The target was a toxin from an unclassified Mesorhizobium, possibly a single domain of it.

Target sequence: MVLDKRAQDFVDEHSVPGNRFEDQWHGIEWLICRKPEKGLPRHPQEPSKFLLLVVTGYDLAGTKEVWVLYSYDDSDVVVHAVTFAPNKPETDE

Starting minibinder sequence: SRRARLRRRLERVEREYREYIASLEREARRGGPEGAEKAQMVADIRKLGLAEDLDAARRVVDDPGKSDRKAEAWVRYVEEKLALIILFFSIQ

Predicted complex (target, then binder):
């Protein structure tokens, strides 16, 4: 798996001690590398070119929701962007 | 009031989402390979669950028993989610 500069910078910025992102990111890497076809294709005619993976975040686990934009071919996965999205507000009240 | 401003923000998100989907559905109805692509795109966007989230946000915003802070959290959530959806599905 190869990260474009923007994606690498995001991962480096958020992989810090006391932050669960590092563990979350390792899980995301594992998933994308094993099942790259499971993302939502941006262009159904070219389903391997740009895919969205949304990884749910949990406030209780200290994780934010993550959106990952990536491409793949027979040999490689290329991650173009990684960003946080807000967690869904709690409904336990 | 703050709640009235939050309600107007939610209405804007609801309208923008409906208009975005309607635009894609109009393209889908034109048929052909491009139409089939747009129909699949709409199906994929719907899997992200923003319609259900908008319904949940409306229930909170319209409930006077819910705090303005909770209502604002829902409004911000759906605003950001719509922006991400449009960003991902509208540009290369």
């Amino acid at each position: 798996m190869v990260l474009d500069k923007r994606a690498q910078d995001f991962v480096d910025e958020h992989s810090v001690p006391g932050n669960r992102f590092e563990d979350q990111w390792h899980g995301i890497e594992w998933l994308i590398c094993r099942k790259p076809e499971k993302g939502l294709p941006r262009h159904p005619q070219e389903p391997s070119k740009f895919l969205l993976l949304v990884v749910t975040g949990y406030d209780l686990a200290g994780t934010k929701e993550v959106w990952v934009l990536y491409s793949y071919d027979d040999s490689d996965v290329v991650v173009h962007a990684v960003t946080f999205a807000p967690n869904k507000p709690e409904t336990d009240e | 009031s703050r709640r009235a401003r939050l309600r107007r923000r939610l209405e804007r998100v609801e309208r923008e989402y409906r208009e975005y989907i309607a635009s894609l559905e109009r393209e889908a109805r034109r048929g052909g390979p491009e139409g089939a692509e747009k129909a699949q795109m709409v199906a994929d966007i719907r899997k992200l669950g923003l319609a259900e989230d908008l319904d949940a946000a409306r229930r909170v915003v319209d409930d006077p028993g819910k705090s303005d802070r909770k209502a604002e959290a829902w409004v911000r959530y759906v605003e950001e989610k719509l922006a991400l959806i449009i960003l991902f599905f509208s540009i290369q």

Nothing was tested at the bench, so all structures and effects on binding here are a model's predictions.

## Mutant 1: position 80

Changing binder glutamate 80 to leucine was expected to make little difference to binding. Both side chains, in helix 4, rested against the target's Pro86, suggesting that this contact did not need a charge. The starting design remained the template, the best design so far and the basis for the next mutant.

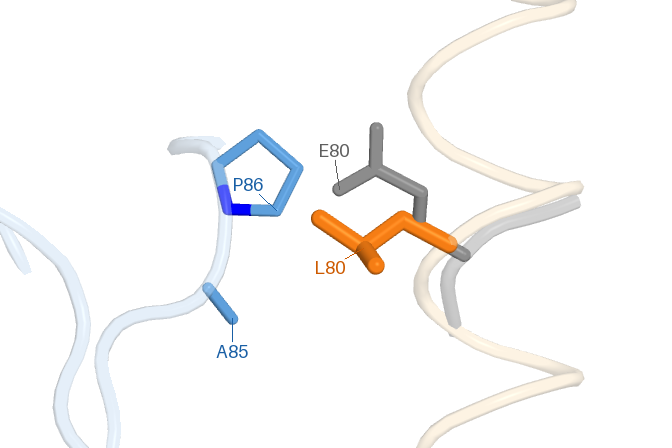
Glutamate 80 to leucine near target Ala85 and Pro86, with the old side chain in gray, the new one in orange and target residues in blue. In every panel, a dashed line is a polar contact in that particular model; the text follows the consensus of the predictions, so the two can differ.

## Mutant 2: position 88

Mutating phenylalanine 88 to tyrosine was also predicted to be neutral, and was not kept. This helix 4 residue retained its backbone hydrogen bond to target Arg42. The ring stayed against the target's Leu52 and Leu69, while exchanging side-chain contacts with Arg42 and Leu51 for Trp67. The added hydroxyl found no evident partner.

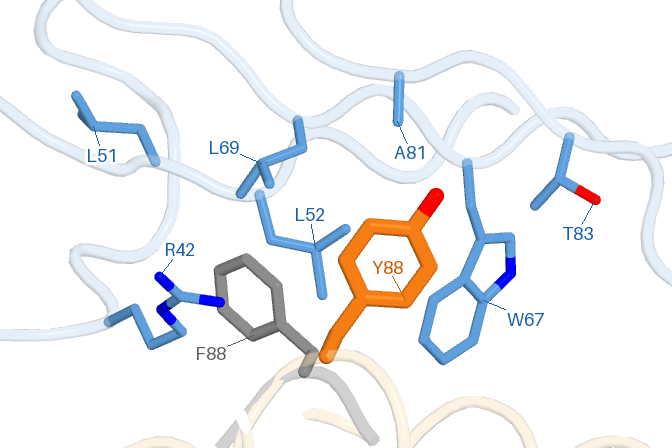
Phenylalanine 88 to tyrosine, with target Arg42, Leu51, Leu52, Trp67 and Leu69.

## Mutant 3: position 84

Leucine 84 to valine was expected to help greatly, and this mutant became the template. Both residues touched target Trp67 and Ala85 from helix 4, but the surroundings changed. In helix 2, binder Glu37 reached target His43, Gln40 reached Arg42, and Leu48 moved from Leu40 to Trp67. The shorter side chain may have let the binder settle more snugly beside the target's bulky tryptophan.

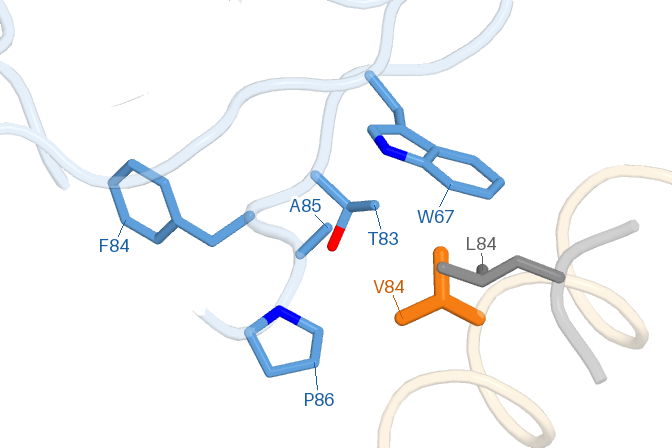
Leucine 84 to valine, with target Trp67, Thr83, Phe84, Ala85 and Pro86.

## Mutant 4: position 48

Replacing leucine 48 with tyrosine was expected to hurt, so leucine stayed. From helix 2, either residue met target Leu52 and Trp67. With tyrosine, binder Lys70 gained a hydrogen bond to the backbone of target Glu90, but binder Gln40 lost Arg42 and Phe89 lost Leu52. The larger ring perhaps crowded its neighbors away from the target.

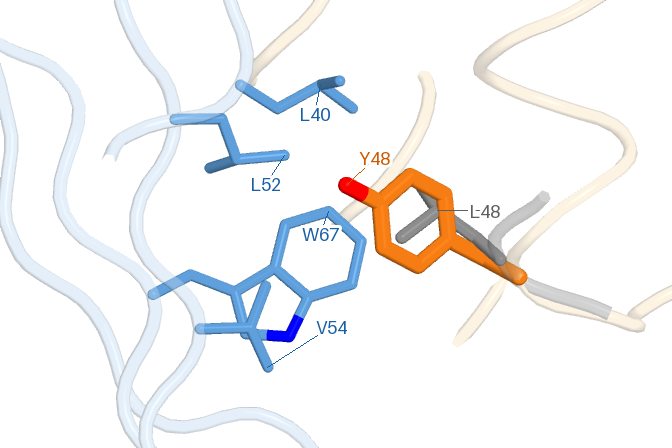
Leucine 48 to tyrosine, with target Leu40, Leu52, Val54 and Trp67.

## Mutant 5: position 88

Phenylalanine 88 to methionine was expected to help, and was carried forward alongside Val84. The ring had lain against target Leu52, Trp67, Val68, Leu69, Ala81, Val82 and Thr83. Methionine touched a narrower patch of Trp67, Ala81 and Thr83, and preserved the backbone hydrogen bond to Arg42. A flexible hydrophobic chain may have fitted these target strands more comfortably than a rigid ring.

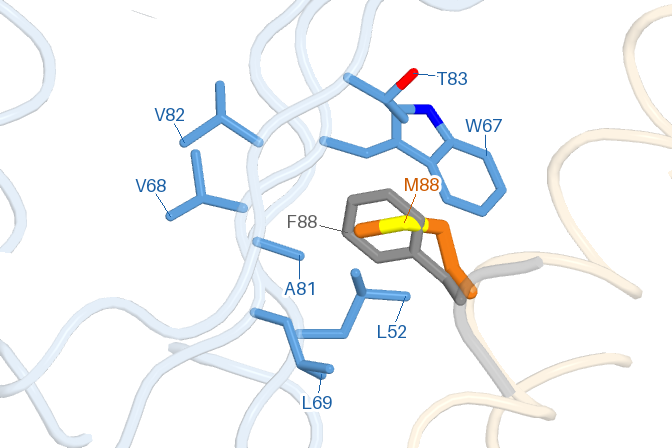
Phenylalanine 88 to methionine, with target Leu52, Trp67, Leu69, Ala81 and Thr83.

## Mutant 6: position 44

Lengthening aspartate 44 to glutamate was expected to hurt badly, and the template was unchanged. The helix 2 residue kept its charge and its contact with target Leu40, while binder Glu37 lost touch with target Arg42. Space here may have been tight, but the contacts did not explain so large an effect.

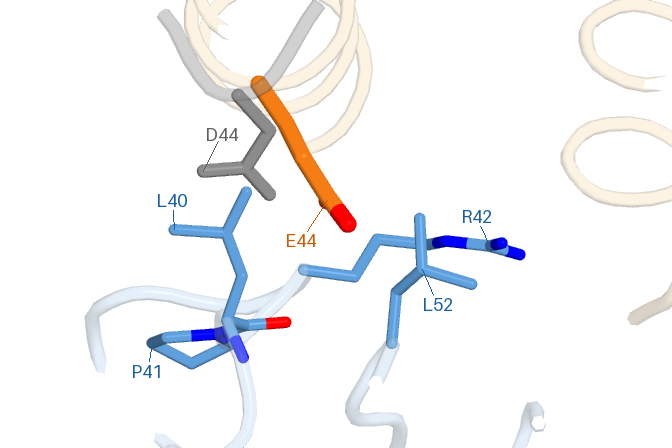
Aspartate 44 to glutamate, with target Leu40, Pro41, Arg42 and Leu52.

## Mutant 7: position 89

The model expected phenylalanine 89 to aspartate to hurt severely, and it was discarded. At the end of helix 4, a hydrophobic contact with target Leu52 gave way to a salt bridge with Arg42. Binder Gln92 gained a hydrogen bond to target His43, but Glu37, Gln40 and Met41 all parted from Arg42. The new polar bonds apparently could not replace the lost packing.

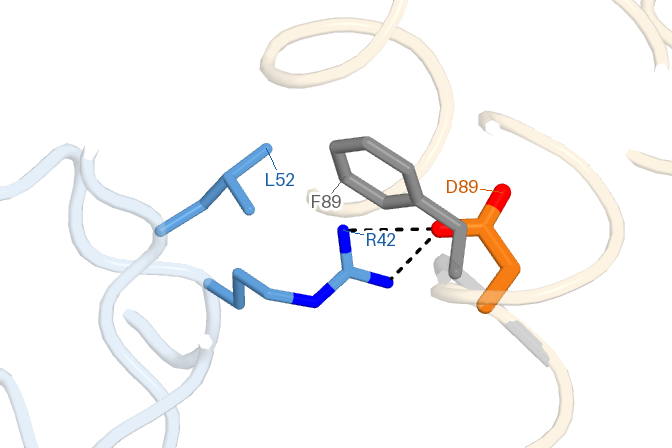
Phenylalanine 89 to aspartate, with target Arg42 and Leu52.

## Mutant 8: positions 56 and 87

Together, alanine 56 to arginine and leucine 87 to glutamate were expected to help, and both joined the template. Neither original residue had a lasting contact with the target. Arg56, in helix 3, now grazed target Thr91, and Glu87, in helix 4, brushed Thr83. Charged side chains may have suited the edge of the interface, but such faint contacts explained little, and neither mutation was tested alone.

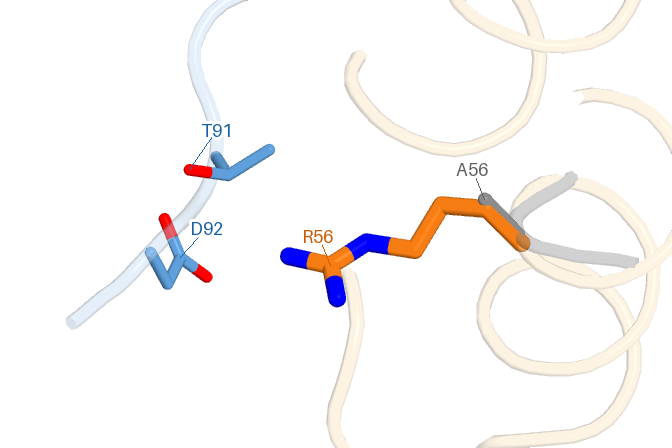
Alanine 56 to arginine, with target Thr91 and Asp92.

## Mutant 9: position 40

Glutamine 40 to leucine was expected to hurt considerably, so it was dropped. Glutamine had reached from helix 2 to target Arg42 and Pro44, whereas leucine made no persistent contact. Binder Glu37 and Met41 also lost Arg42, and Asp44 lost target Leu40. A longer, unbranched polar side chain seemed better suited to holding this helix against the target loop.

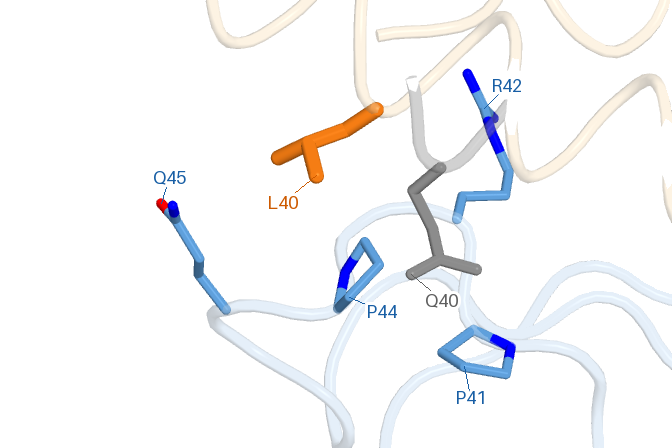
Glutamine 40 to leucine, with target Pro41, Arg42, Pro44 and Gln45.

## Mutant 10: positions 37 and 80

Combining glutamate 37 to alanine with glutamate 80 to tyrosine was expected to hurt a great deal, and neither was kept. Glu37 had leaned on target Arg42 and His43, which alanine only skimmed. Tyr80 retained target Pro86, added Ala85 and formed a hydrogen bond to the Phe84 backbone, while binder Glu87 gained a salt bridge with target Arg6. A weaker hold by helix 2 may have outweighed these gains, though the two mutations' effects could not be separated.

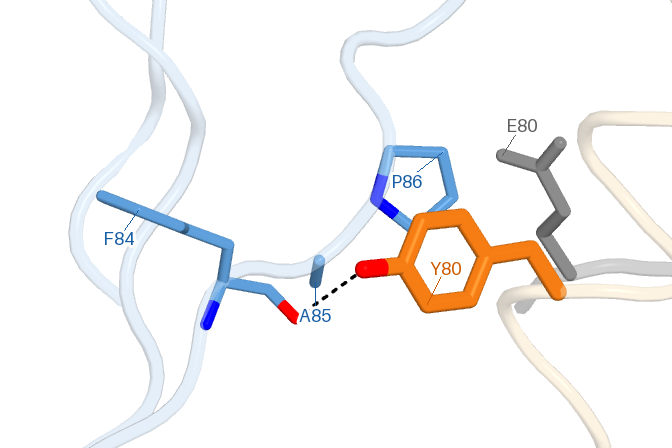
Glutamate 80 to tyrosine, with target Phe84, Ala85 and Pro86.

## Mutant 11: position 91

Isoleucine 91 to asparagine was expected to hurt markedly, leaving the template as it was. In the binder's tail, isoleucine had touched target Leu69 and made a backbone hydrogen bond to Arg42. Asparagine lost both and lay against target Arg6. The binder moved on the target, with its Glu37 leaving Arg42 and His43 for Lys49 and Phe50. Isoleucine had probably helped anchor the original placement.

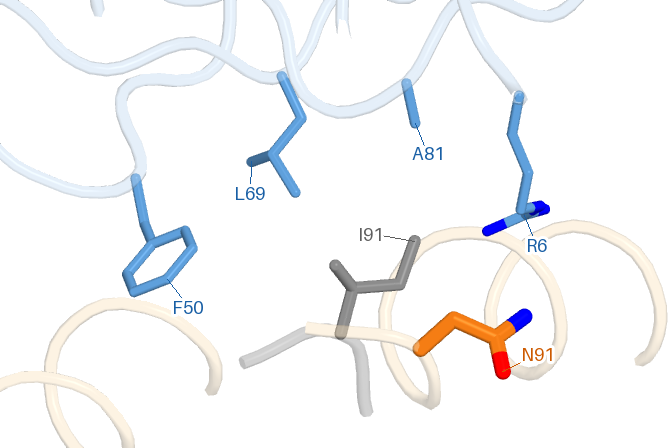
Isoleucine 91 to asparagine, with target Arg6, Phe50, Leu69 and Ala81.

## Mutant 12: position 91

For isoleucine 91 to glutamate, the expectation was again that it would hurt badly, and it was set aside. Glutamate likewise gave up target Leu69 and the Arg42 hydrogen bond to lie against Arg6, without forming a salt bridge there. The binder was similarly displaced, so a nearby opposite charge seemed no substitute for isoleucine's fit.

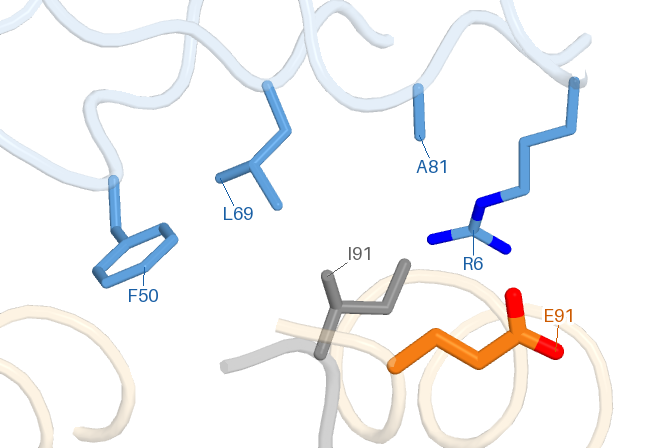
Isoleucine 91 to glutamate, with target Arg6, Phe50, Leu69 and Ala81.

## Mutant 13: position 91

Changing isoleucine 91 to phenylalanine was expected to hurt greatly too, and isoleucine was retained. The ring kept target Leu69 and added Phe50 and His80, yet the Arg42 hydrogen bond disappeared and the binder again changed position. Hydrophobicity alone was evidently not enough. All three replacements suggested that isoleucine's size and shape held the tail's backbone where it could meet Arg42.

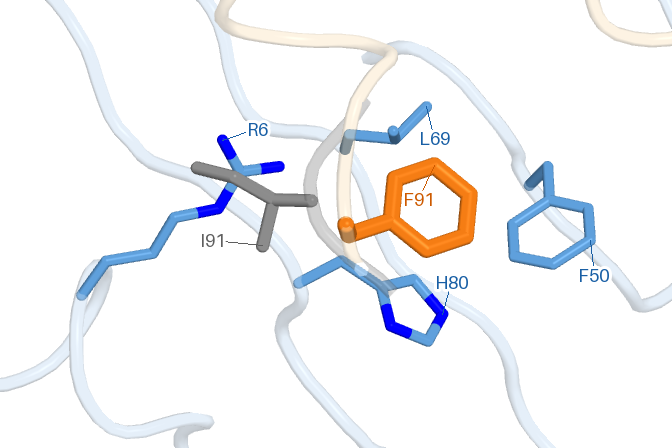
Isoleucine 91 to phenylalanine, with the old binder overlaid on the new pose and target Arg6, Phe50, Leu69 and His80 shown.

## Mutant 14: position 37

Shortening glutamate 37 to aspartate was expected neither to help nor to hurt, so the template kept glutamate. Aspartate no longer reached target Arg42, but stayed against His43 and formed a hydrogen bond with it. The new bond may have offset the lost contact.

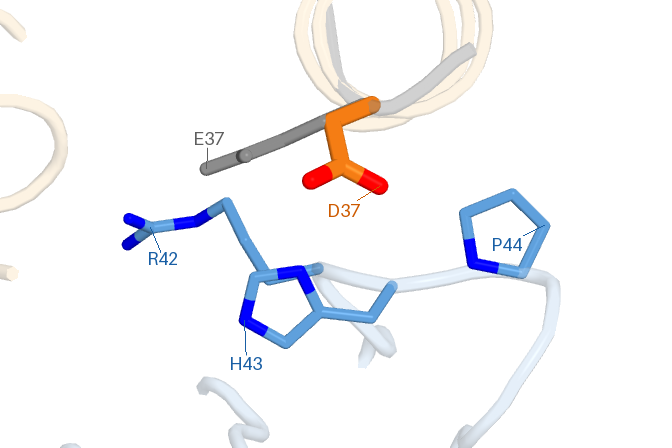
Glutamate 37 to aspartate, with target Arg42, His43 and Pro44.

## Mutant 15: position 88

Reverting methionine 88 to phenylalanine was expected to hurt, and methionine stayed. In this template methionine touched target Trp67, Leu69 and Thr83. The ring spread further, onto Leu52, Val68, Ala81 and Val82, and kept the Arg42 hydrogen bond, but binder Leu48 lost target Leu40. As in mutant 5, fit seemed to matter more than the breadth of contact.

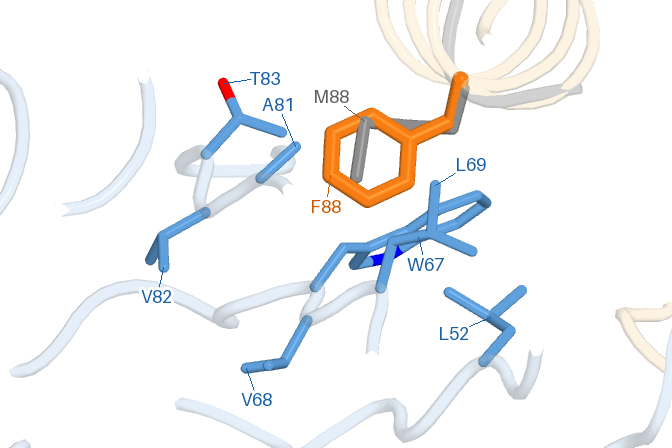
Methionine 88 to phenylalanine, with target Leu52, Trp67, Val68, Leu69, Ala81, Val82 and Thr83.

## Mutant 16: position 92

Glutamine 92 to leucine was expected to hurt substantially, and was not adopted. The binder's last residue had only grazed target Phe50, whereas leucine settled against Phe50 and Leu69. Meanwhile binder Glu37 lost target Arg42 and His43, and Met41 lost Arg42. Drawing the tail onto this hydrophobic patch may have disturbed helix 2.

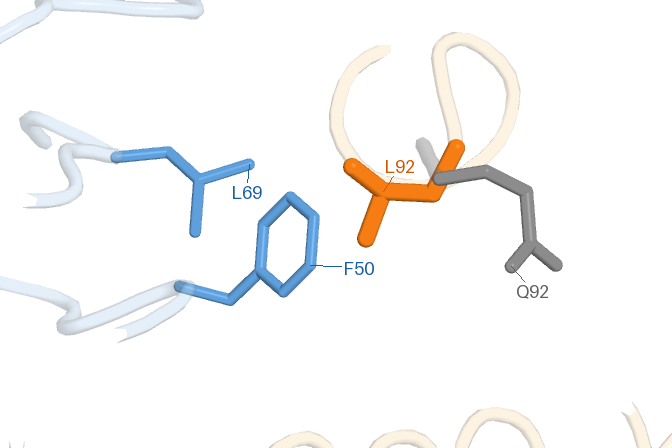
Glutamine 92 to leucine, with target Phe50 and Leu69.

## Mutant 17: position 66

With lysine 66 to histidine, no appreciable change in binding was expected, and the template stood. Lysine, in a binder loop, had just brushed target Asp92, and histidine made no regular contact. That marginal encounter between opposite charges probably contributed little.

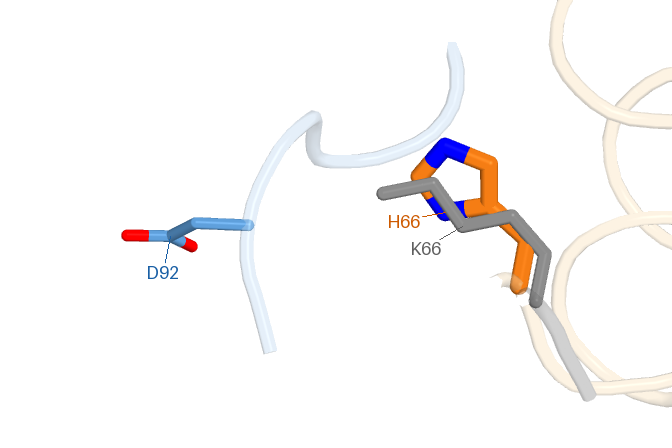
Lysine 66 to histidine, with target Asp92.

## Mutant 18: position 89

Mutating phenylalanine 89 to tyrosine was expected to hurt severely, so phenylalanine remained. It had rested on target Leu52 and made a backbone hydrogen bond to Arg42. Tyrosine lost that bond and only skimmed Leu40, Arg42 and Leu52, while binder Glu37, Gln40 and Met41 all let go of Arg42. As with aspartate, a polar group seemed to fit poorly here.

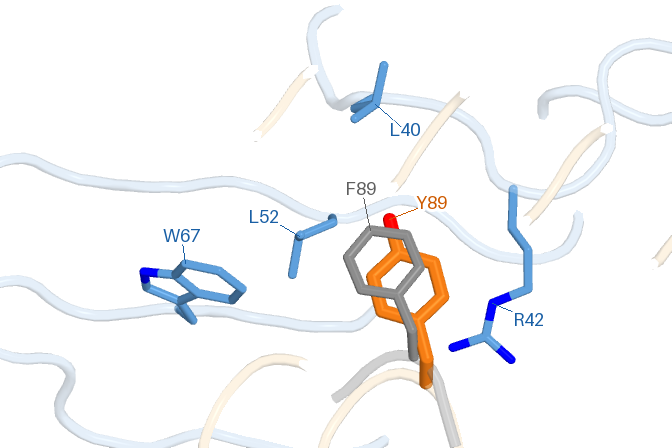
Phenylalanine 89 to tyrosine, with target Leu40, Arg42, Leu52 and Trp67.

## The final template

The best design was mutant 8, which carried leucine 84 to valine, phenylalanine 88 to methionine, alanine 56 to arginine and leucine 87 to glutamate. It was predicted to bind far better than the starting design, and its interface was modelled with confidence.

Final sequence: SRRARLRRRLERVEREYREYIASLEREARRGGPEGAEKAQMVADIRKLGLAEDLDRARRVVDDPGKSDRKAEAWVRYVEEKLAVIIEMFSIQ

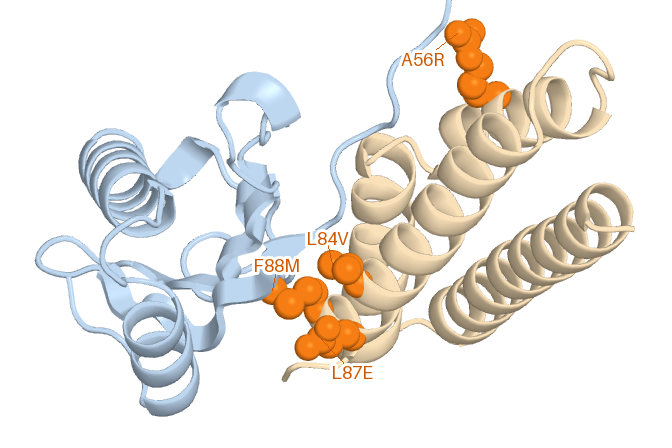
The final complex, with the target in pale blue, the binder in pale orange and side chains that differ from the start as orange spheres.

The predictions favored a binder that enclosed target Arg42, with Glu37, Gln40 and Met41 alongside it and the backbones of Met88, Phe89 and Ile91 hydrogen-bonded to it. They preferred glutamine to leucine at binder position 40 and aspartate to glutamate at 44, while either acid served at 37.

On the target's hydrophobic strands, they favored modestly sized Val84, Met88 and Leu48 around Trp67, with Phe89 against Leu52 and Ile91 against Leu69. Binder Ala73, Trp74 and Tyr77 lined the target loop from Pro86 to Pro89, supported by salt bridges from binder Asp53 to target Lys88 and binder Lys70 to target Asp92, although none of these was varied. At the margins, Arg56 and Glu87 were favored as a pair, and positions 66 and 80 each tolerated a substitution.

The predictions argued against aromatic rings at binder positions 48, 88 and 91, polar groups at 89 and 91, and leucine at 84 or 92. Above all, they disfavored gaining a local contact at the cost of the binder's wider hold on target Arg42.